Mutating a nanobody against archaeal ribosomal protein eL31

The target is large ribosomal subunit protein eL31 from Archaea: MEKTTAKKEKKETKVKYTIPLRAAFGAKRNKRANKAVNIVNEFLLRHTKATEIKLDASLNETLWKRGIQKPPRRVTVEVVRDGDKVTASLA

The starting nanobody, numbered sequentially rather than by an antibody scheme, is: QVQLQESGGGLVQPGGSLTLSCAASGYTSNIYNTGWFRQAPGKENEGVAAINTKTGGTTYADSVKGRFTISRDNAKDTVYLRMNSLKPEDTAIYYCASQVYNRRKLKYDEYWGQGTQVTVSS

Backbone model:
């Protein structure tokens, strides 16, 4: 069984993932925002098998903002496939 | 590649104001976020403010809310930090950093300036 807490929520063309961001807390405070963004990017590459992940601007902003504030322990995203690519947004 | 250059630091009395600038050059169209970070002697680096270049959204650390304003001049690829009501606790080296998407690596890289000193002392 995978150790991640991410859950795939199936609806017609949209899928939700809850992605743990705990690994970002191990990074220095000024690196946590970018680490968090890359955790989400890498998670989605693994779980969707897409060749590229497009994080929409609001999701990207939210993850990076949390590096100025306290990062969240998890984030829930909604994923829509577009060919071999995936677009992710805040759920 | 992106290069960042901070300017505008200096010595100021408590209650004073300064405006910092972060000028970006290179492949600036790929910048998604720019933030200001600061490091005081003997303390951990902390985030101060951030602006998203695509949404215009801003965020501030609690310690600077109401006193600091981050803004961006799209034509100059420059981000500003206007600092009002400065306190001795604001003394630090201030760095700007930008998040840039790297399509070849499929990852987000960070680029950092070299810092500008702000000293608040009577």
């Amino acid at each position: 069984m995978e150790k991640t807490t991410a859950k795939k929520e199936k609806k017609e063309t949209k899928v939700k993932y809850t992605i743990p961001l705990r690994a970002a807390f191990g990074a220095k405070r000024n690196k946590r925002a970018n680490k968090a963004v890359n955790i989400v990017n890498e998670f989605l590459l693994r779980h969707t098998k897409a060749t590229e992940i497009k994080l929409d601007a609001s999701l990207n902003e939210t993850l990076w903002k949390r590096g100025i504030q306290k990062p969240p322990r998890r984030v829930t995203v909604e994923v829509v496939r577009d060919g071999d690519k995936v677009t992710a947004s805040l759920a | 590649q992106v290069q960042l250059q901070e300017s505008g630091g200096g010595l100021v009395q408590p209650g004073g104001s300064l405006t910092l600038s972060c000028a970006a050059s290179g492949y600036t169209s790929n910048i998604y976020n720019t933030g200001w970070f600061r490091q005081a002697p003997g303390k951990e680096n902390e985030g101060v403010a951030a602006i998203n270049t695509k949404t215009g959204g801003t965020t501030y650390a609690d310690s600077v809310k109401g006193r600091f304003t981050i803004s961006r001049d799209n034509a100059k690829d420059t981000v500003y930090l206007r600092m009002n009501s400065l306190k001795p606790e604001d003394t630090a080296i201030y760095y700007c950093a930008s998040q840039v998407y790297n399509r070849r690596k499929l990852k987000y890289d960070e680029y950092w300036g070299q810092g500008t000193q702000v000293t608040v002392s009577s």

The structures are computed, not measured, as is every verdict on whether a mutation strengthens, weakens or preserves binding.

Problem 1. The starting design is the first baseline. In its CDR2, K54 packs on target A57. In CDR3, K107 grazes target N38, N41 and E42, while E110 forms a salt bridge with target K31 and packs on N34. What does K54R + K107R + E110Q do? Solution. Predicted binding is improved, and this variant becomes the baseline. R54 keeps the A57 contact, and R107 packs on N38 and pairs with E42. Q110 gives up the salt bridge but hydrogen-bonds to the target's N30 backbone and packs on N34 and W64. These contacts may help, though no single mutation can be credited.

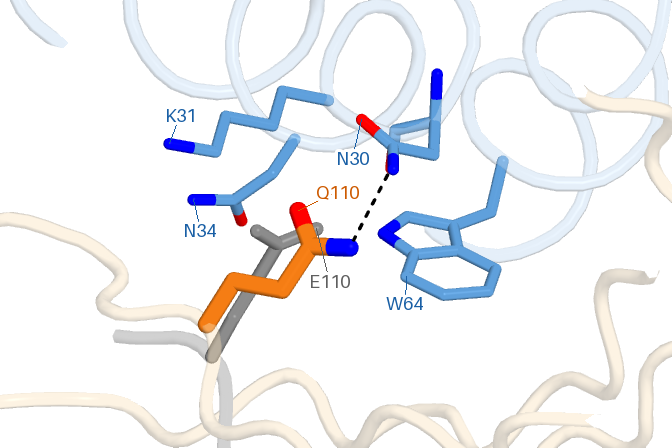
E110Q near target N30, K31, N34 and W64, with the old side chain gray, the new one orange and target residues blue. The close-ups each come from a single predicted structure, whose polar contacts are dashed; the discussion ignores those that don't recur across predictions.

Problem 2. Nanobody N52, in CDR2, packs against E61 on a target helix. How does N52F fare? Solution. Predicted binding is greatly reduced, and the baseline stands. The ring reaches both E61 and W64, but nanobody Y101 and L106 lose their contacts with target E52. In this setting, fitting the ring may pull CDR3 out of position.

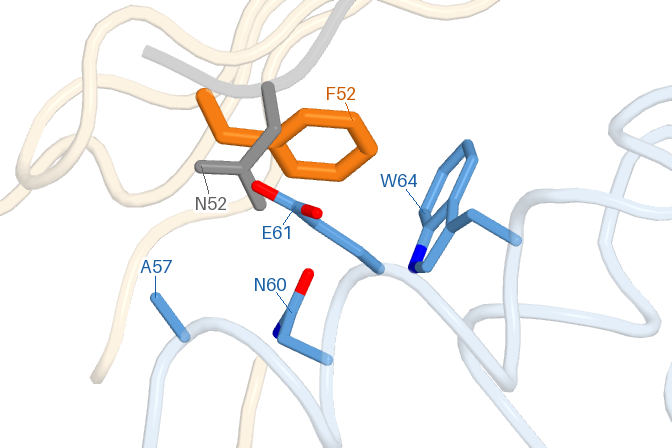
N52F beside target A57, N60, E61 and W64.

Problem 3. The small A50 of CDR2 rests on I68, in a target loop. What follows from A50L? Solution. The result is a large reduction in predicted binding, so A50 stays. Leucine packs on target W64 instead of I68, suggesting that the larger side chain changes how the surfaces meet.

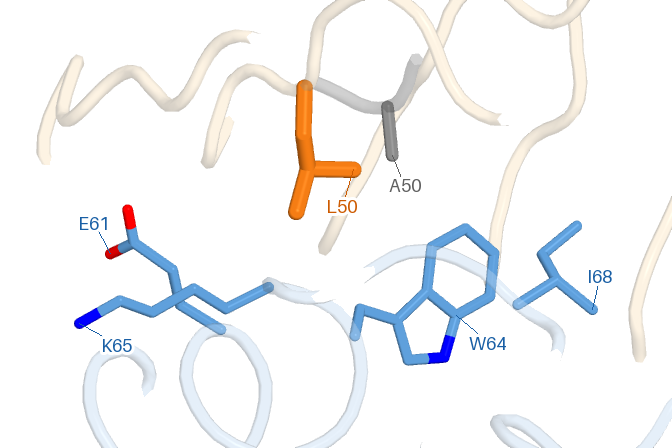
A50L with target E61, W64, K65 and I68.

Problem 4. Nanobody Q110 hydrogen-bonds to the target's N30 backbone and packs on N34 and W64. What happens with the reversion Q110E? Solution. Predicted binding is reduced, and glutamine is retained. Glutamate keeps only the N34 contact without regaining its K31 salt bridge, and nanobody Y101 stops packing on target E52. A neutral residue seems to suit this spot better than an acid, which is costly to shield from water and cannot donate a side-chain hydrogen bond.

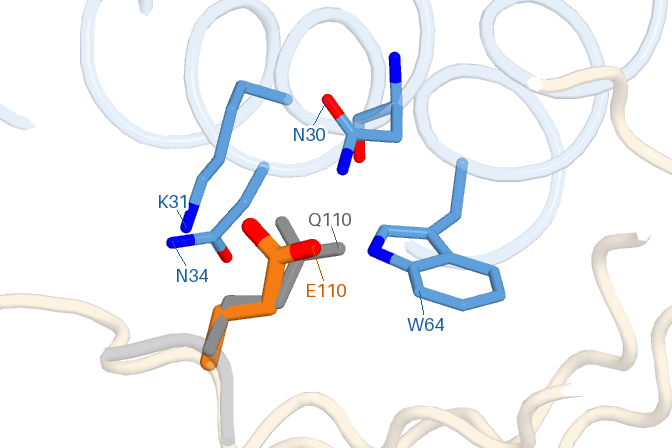
Q110E among target N30, K31, N34 and W64.

Problem 5. In CDR3, L106 packs on target L45 and E52 and makes a backbone hydrogen bond to N41. Its neighbor R107 packs on target N38 and pairs with E42. What is the effect of L106F + R107K? Solution. Predicted binding is sharply reduced, leaving the baseline in place. F106 keeps only the backbone bond, K107 loses the salt bridge and packing, and nanobody Y101 lets go of target E52. Either a poorly fitting ring or the shorter lysine could be responsible.

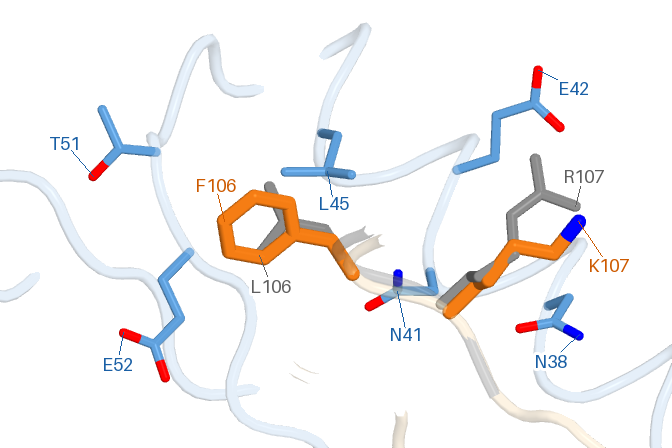
L106F + R107K with target N38, N41, E42, L45, T51 and E52.

Problem 6. Y32, in the nanobody's CDR1, only brushes target N60. Does Y32E change anything? Solution. Predicted binding is improved, and E32 joins the baseline. The glutamate also makes little contact with N60, but nanobody R54 gains a hydrogen bond to the target's L55 backbone. The benefit may be indirect, through loop positioning or a better charge match to this lysine-rich target.

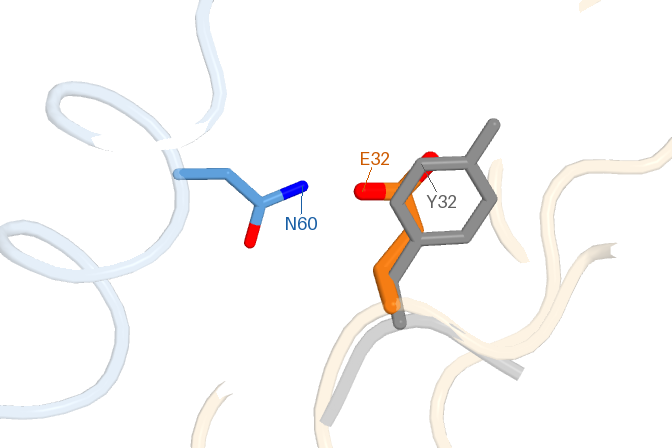
Y32E next to target N60.

Problem 7. With E32 present, nanobody A50 packs on target W64 and I68. How does A50L perform on this baseline? Solution. Again predicted binding is greatly reduced, and the mutation is dropped. Leucine touches W64, K65 and I68, so lost packing does not explain the result. Touching more residues need not mean fitting better.

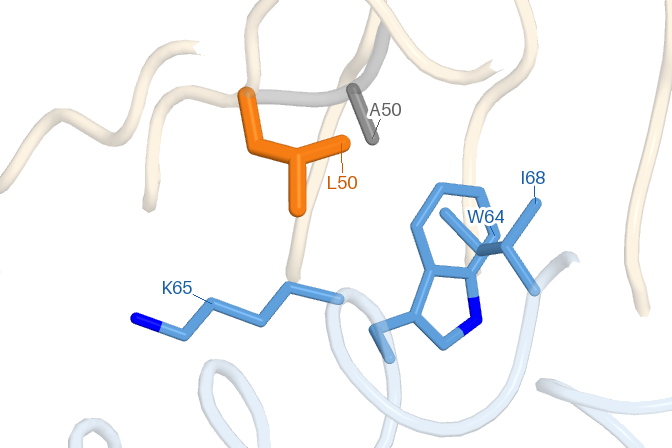
A50L against target W64, K65 and I68.

Problem 8. T55 in CDR2 packs on target A57 and hydrogen-bonds to E61. What does removing its methyl group through T55S do? Solution. Predicted binding is essentially unchanged, and the baseline keeps threonine. Serine preserves the E61 bond while losing the A57 contact, which suggests that the methyl group contributes little.

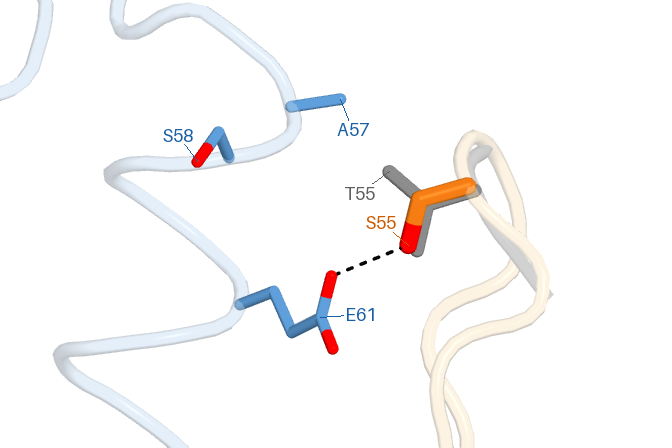
T55S near target A57, S58 and E61.

Problem 9. N33 in CDR1 hydrogen-bonds to target N60 and packs on W64. In CDR2, T55 contacts target A57 and E61, and G57 skims E61. What comes of N33V + T55G + G57A? Solution. This variant is set aside, with predicted binding much reduced. V33 hardly reaches N60, G55 has no stable contact, and the new alanine still only skims E61. Nanobody A50 also loses target I68, and R54 loses target L55 and A57. Removing two hydrogen-bonding side chains may loosen this region, but the mutations cannot be separated.

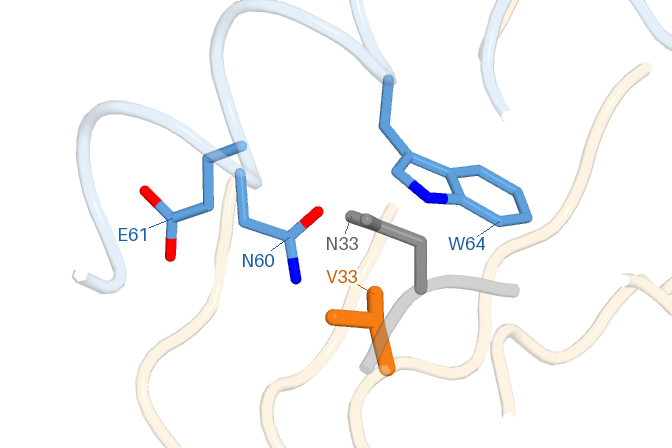
N33V with target N60, E61 and W64.

Problem 10. Nanobody N52 packs on target E61, and R107 now only grazes N38 and N41. Y108 in CDR3 packs on target V37, N38, N41 and L55, with backbone hydrogen bonds to N34 and N38. How does N52T + R107K + Y108F compare? Solution. Predicted binding is reduced, so none is adopted. All three replacements keep their predecessors' contacts, which leaves the decline unexplained.

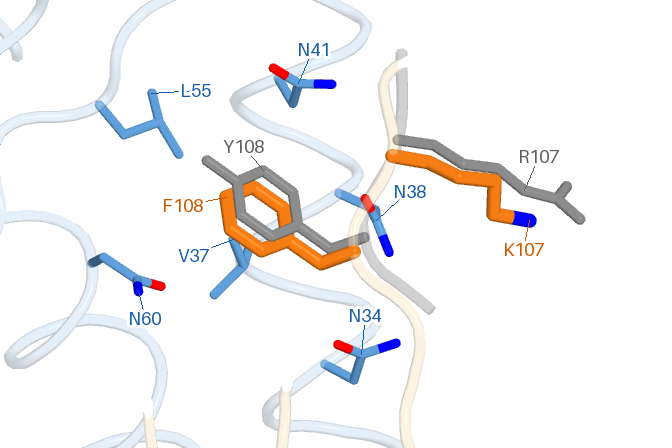
Y108F and R107K with target N34, V37, N38, N41, L55 and N60.

Problem 11. Nanobody G57 lightly touches target E61, and D109 in CDR3 lightly touches target N34. What is expected from G57A + D109P? Solution. Predicted binding is greatly reduced, and the baseline holds. The variant has no reliable modelled placement, so its contacts cannot be read. Proline might distort the backbone beside Y108, or CDR2 might need the flexibility of glycine.

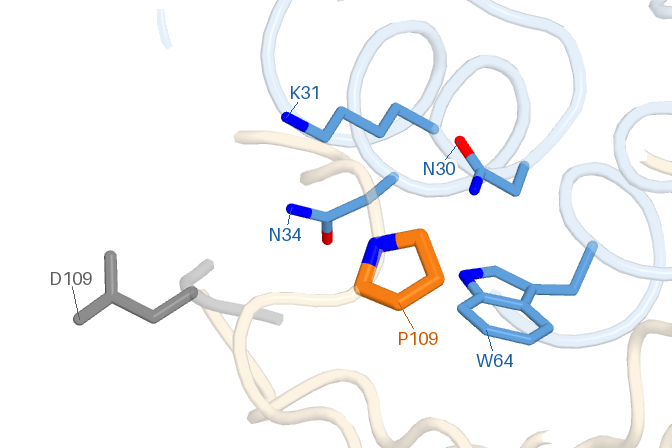
D109P laid onto the baseline's pose, near target N30, K31, N34 and W64.

Problem 12. Nanobody N52 still lies against target E61. What does the similarly sized replacement N52D do? Solution. A steep reduction in predicted binding rules it out. Aspartate puts a negative charge beside E61, and repulsion is the likely cause. Elsewhere, nanobody N33 loses its bond to target N60, while F37 and T55 stop packing on target N30 and A57, respectively.

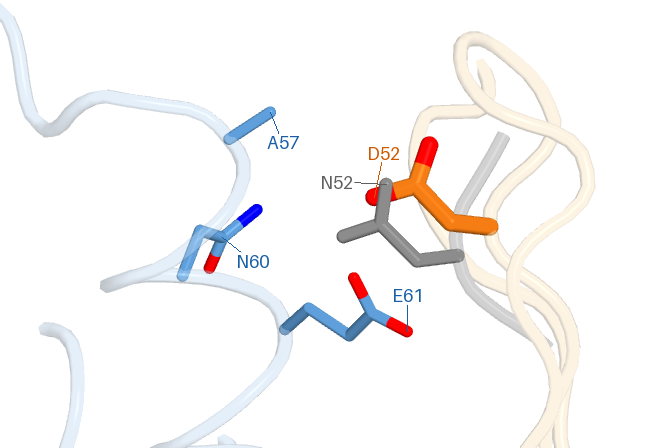
N52D beside target A57, N60 and E61.

Problem 13. Nanobody L106 packs on target L45 and bonds through its backbone to N41. Where does L106T leave the design? Solution. Predicted binding is reduced, and leucine remains. Threonine keeps the backbone bond but loses the L45 packing, as phenylalanine did. Leucine's particular length and nonpolar shape appear to suit this patch.

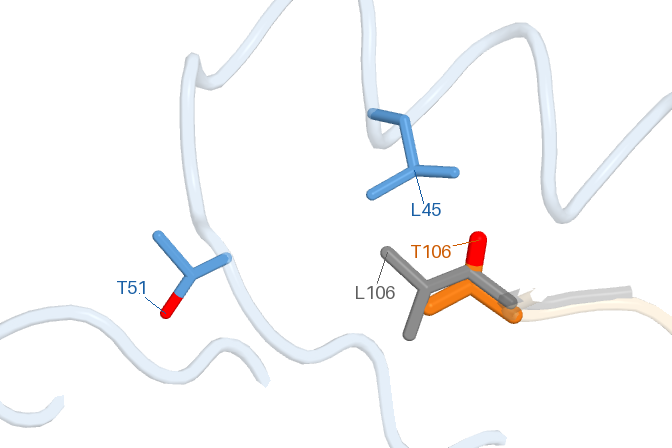
L106T near target L45 and T51.

Problem 14. In CDR1, N33 bonds to target N60 and packs on W64, which T34 just brushes. R54 in CDR2 bonds to the target's L55 backbone and packs on A57. What results from N33M + T34W + R54Y? Solution. The baseline is kept, because predicted binding is reduced. M33 packs on E61 and W64, and nanobody E32 takes over bonding to N60, but neither new aromatic residue finds a lasting contact. Nanobody F37 and A50 also lose target I68, and T55 loses target A57. The losses probably outweigh the gains, with no single culprit identifiable.

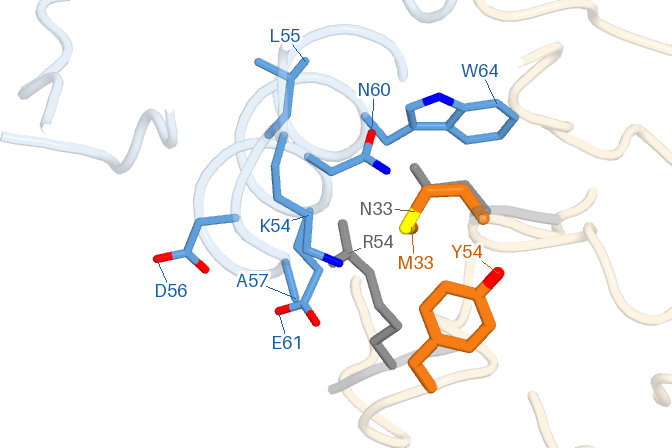
N33M and R54Y with target K54, L55, D56, A57, N60, E61 and W64.

Problem 15. Nanobody D109 makes only glancing contact with target N34. What does the charge reversal D109R do? Solution. Predicted binding is greatly reduced, so aspartate stays. Arginine touches N34 just as lightly, while the nanobody's R54 now lies near the target's like-charged K54. Added positive charge or a shift in the loops may be to blame, since the local contact explains little.

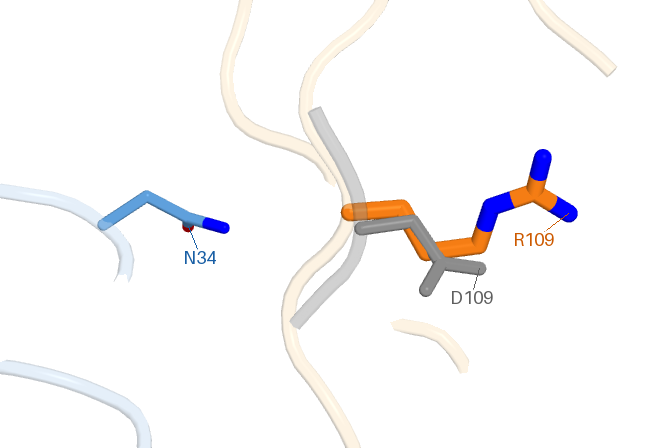
D109R next to target N34.

Problem 16. In CDR2, A50 packs on target W64 and I68, and N52 on target E61. What happens with A50L + N52F? Solution. Predicted binding is improved, and the pair enters the baseline, although each mutation alone was strongly unfavorable. L50 packs on W64 and I68, and F52 on E61, W64 and K65. Framework F37 and N45 gain contacts with target Q69, and nanobody E32 packs on N60. In exchange, nanobody N33 loses its N60 bond, N45 leaves target N30, and T55 leaves target A57. Together, the larger side chains may form a continuous nonpolar surface around W64 in a slightly shifted pose. N52F was tested alone only before Y32E, so E32 may also matter.

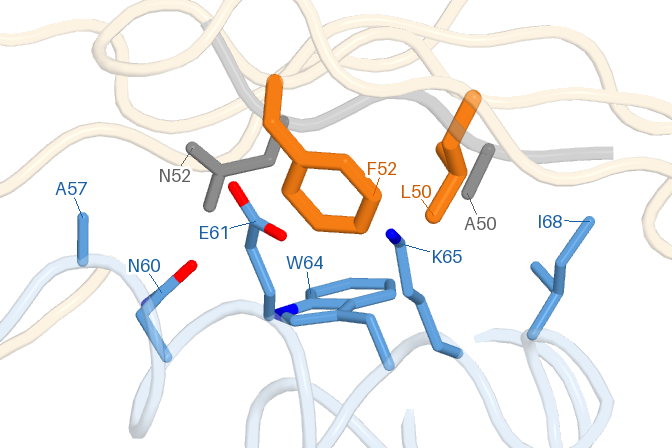
A50L + N52F with target A57, N60, E61, W64, K65 and I68.

Problem 17. Nanobody L50 packs on target W64 and I68, and R107 grazes N38 and N41. Q110 bonds to the target's N30 backbone and packs on N34. How does L50W + R107S + Q110Y fare? Solution. With predicted binding greatly reduced, the variant is discarded. W50 packs on W64 and G67, Y110 packs on N34, W64 and I68, and S107 remains peripheral. Nanobody T55 regains target A57, but framework F37, N45 and G47 all lose target Q69. Two bulky rings may crowd W64 and push the framework away, though neither is tested alone.

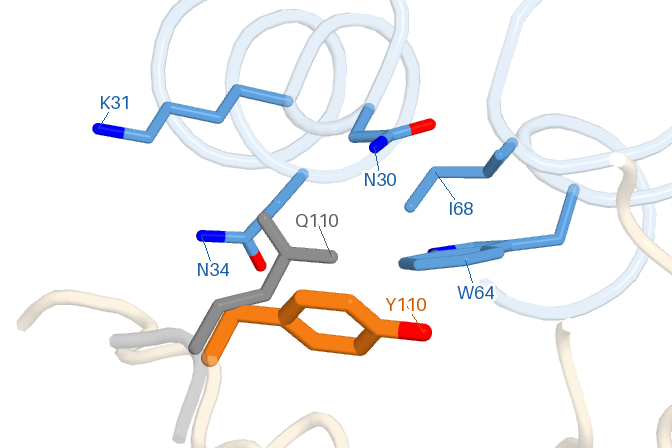
Q110Y among target N30, K31, N34, W64 and I68.

Problem 18. Nanobody Q110 retains its bond to the target's N30 backbone and its packing on N34. What is the effect of Q110H? Solution. Predicted binding is about the same, and glutamine is kept. Histidine loses the hydrogen bond but packs on N34 and W64, while nanobody N45 regains target N30. Packing apparently can compensate for that bond when the residue is polar and largely uncharged.

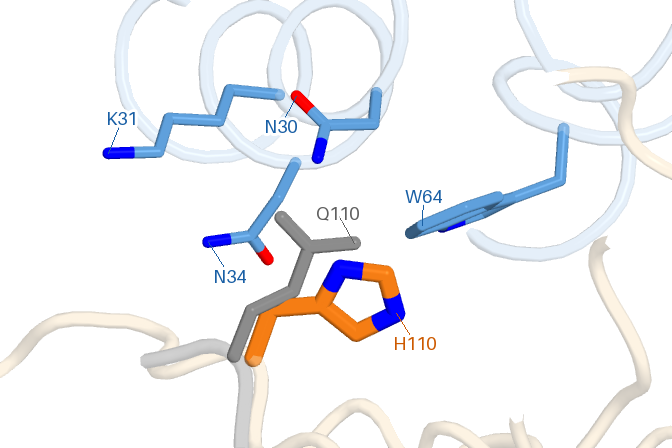
Q110H with target N30, K31, N34 and W64.

The best design overall is variant 16, which carries Y32E + A50L + N52F + K54R + K107R + E110Q. Its predicted binding is greatly improved over the start, and its interface is modelled with confidence.

Its sequence is: QVQLQESGGGLVQPGGSLTLSCAASGYTSNIENTGWFRQAPGKENEGVALIFTRTGGTTYADSVKGRFTISRDNAKDTVYLRMNSLKPEDTAIYYCASQVYNRRKLRYDQYWGQGTQVTVSS

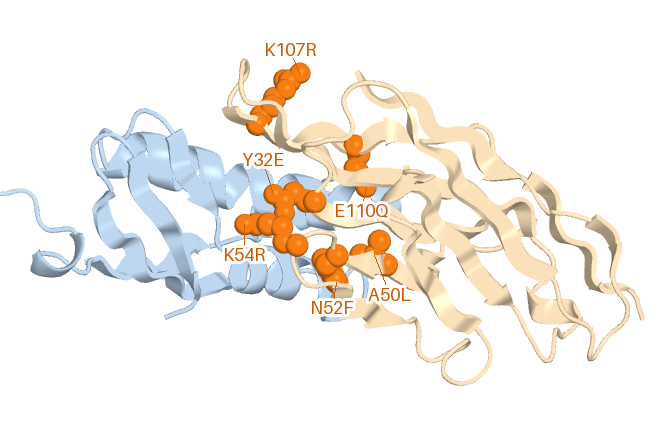
The final complex, with the target pale blue, the nanobody pale orange and side chains that differ from the start as orange spheres.

The predictions favor a binder that fits closely around target W64 and I68. Nanobody L50 and F52 supply nonpolar packing there and should be introduced together, with N33 and Q99 also contacting W64. Nearby, position 55 offers a hydroxyl to target E61, with threonine and serine performing alike, and R54 reaches the target's L55 backbone. Glutamate is preferred to tyrosine at peripheral position 32.

In CDR3, the favored design keeps leucine at 106, Y101 against target E52, and the Y108 ring against target V37 and L55. The backbones of L106 and Y108 bond to the target helix bearing N34, N38 and N41. Position 110 suits glutamine or histidine. The framework contributes too, with E44 pairing with target R29 and F37, N45 and G47 holding Q69.

The predictions argue against an acid at nanobody position 52 or 110, arginine at 109, threonine at 106, and enlarging 50 or 52 alone. Proline at 109, alanine at 57 and new aromatic rings at 34, 54 or 106 appear only in unfavorable combinations, as do tryptophan at 50 and tyrosine at 110, so the case against each is less certain.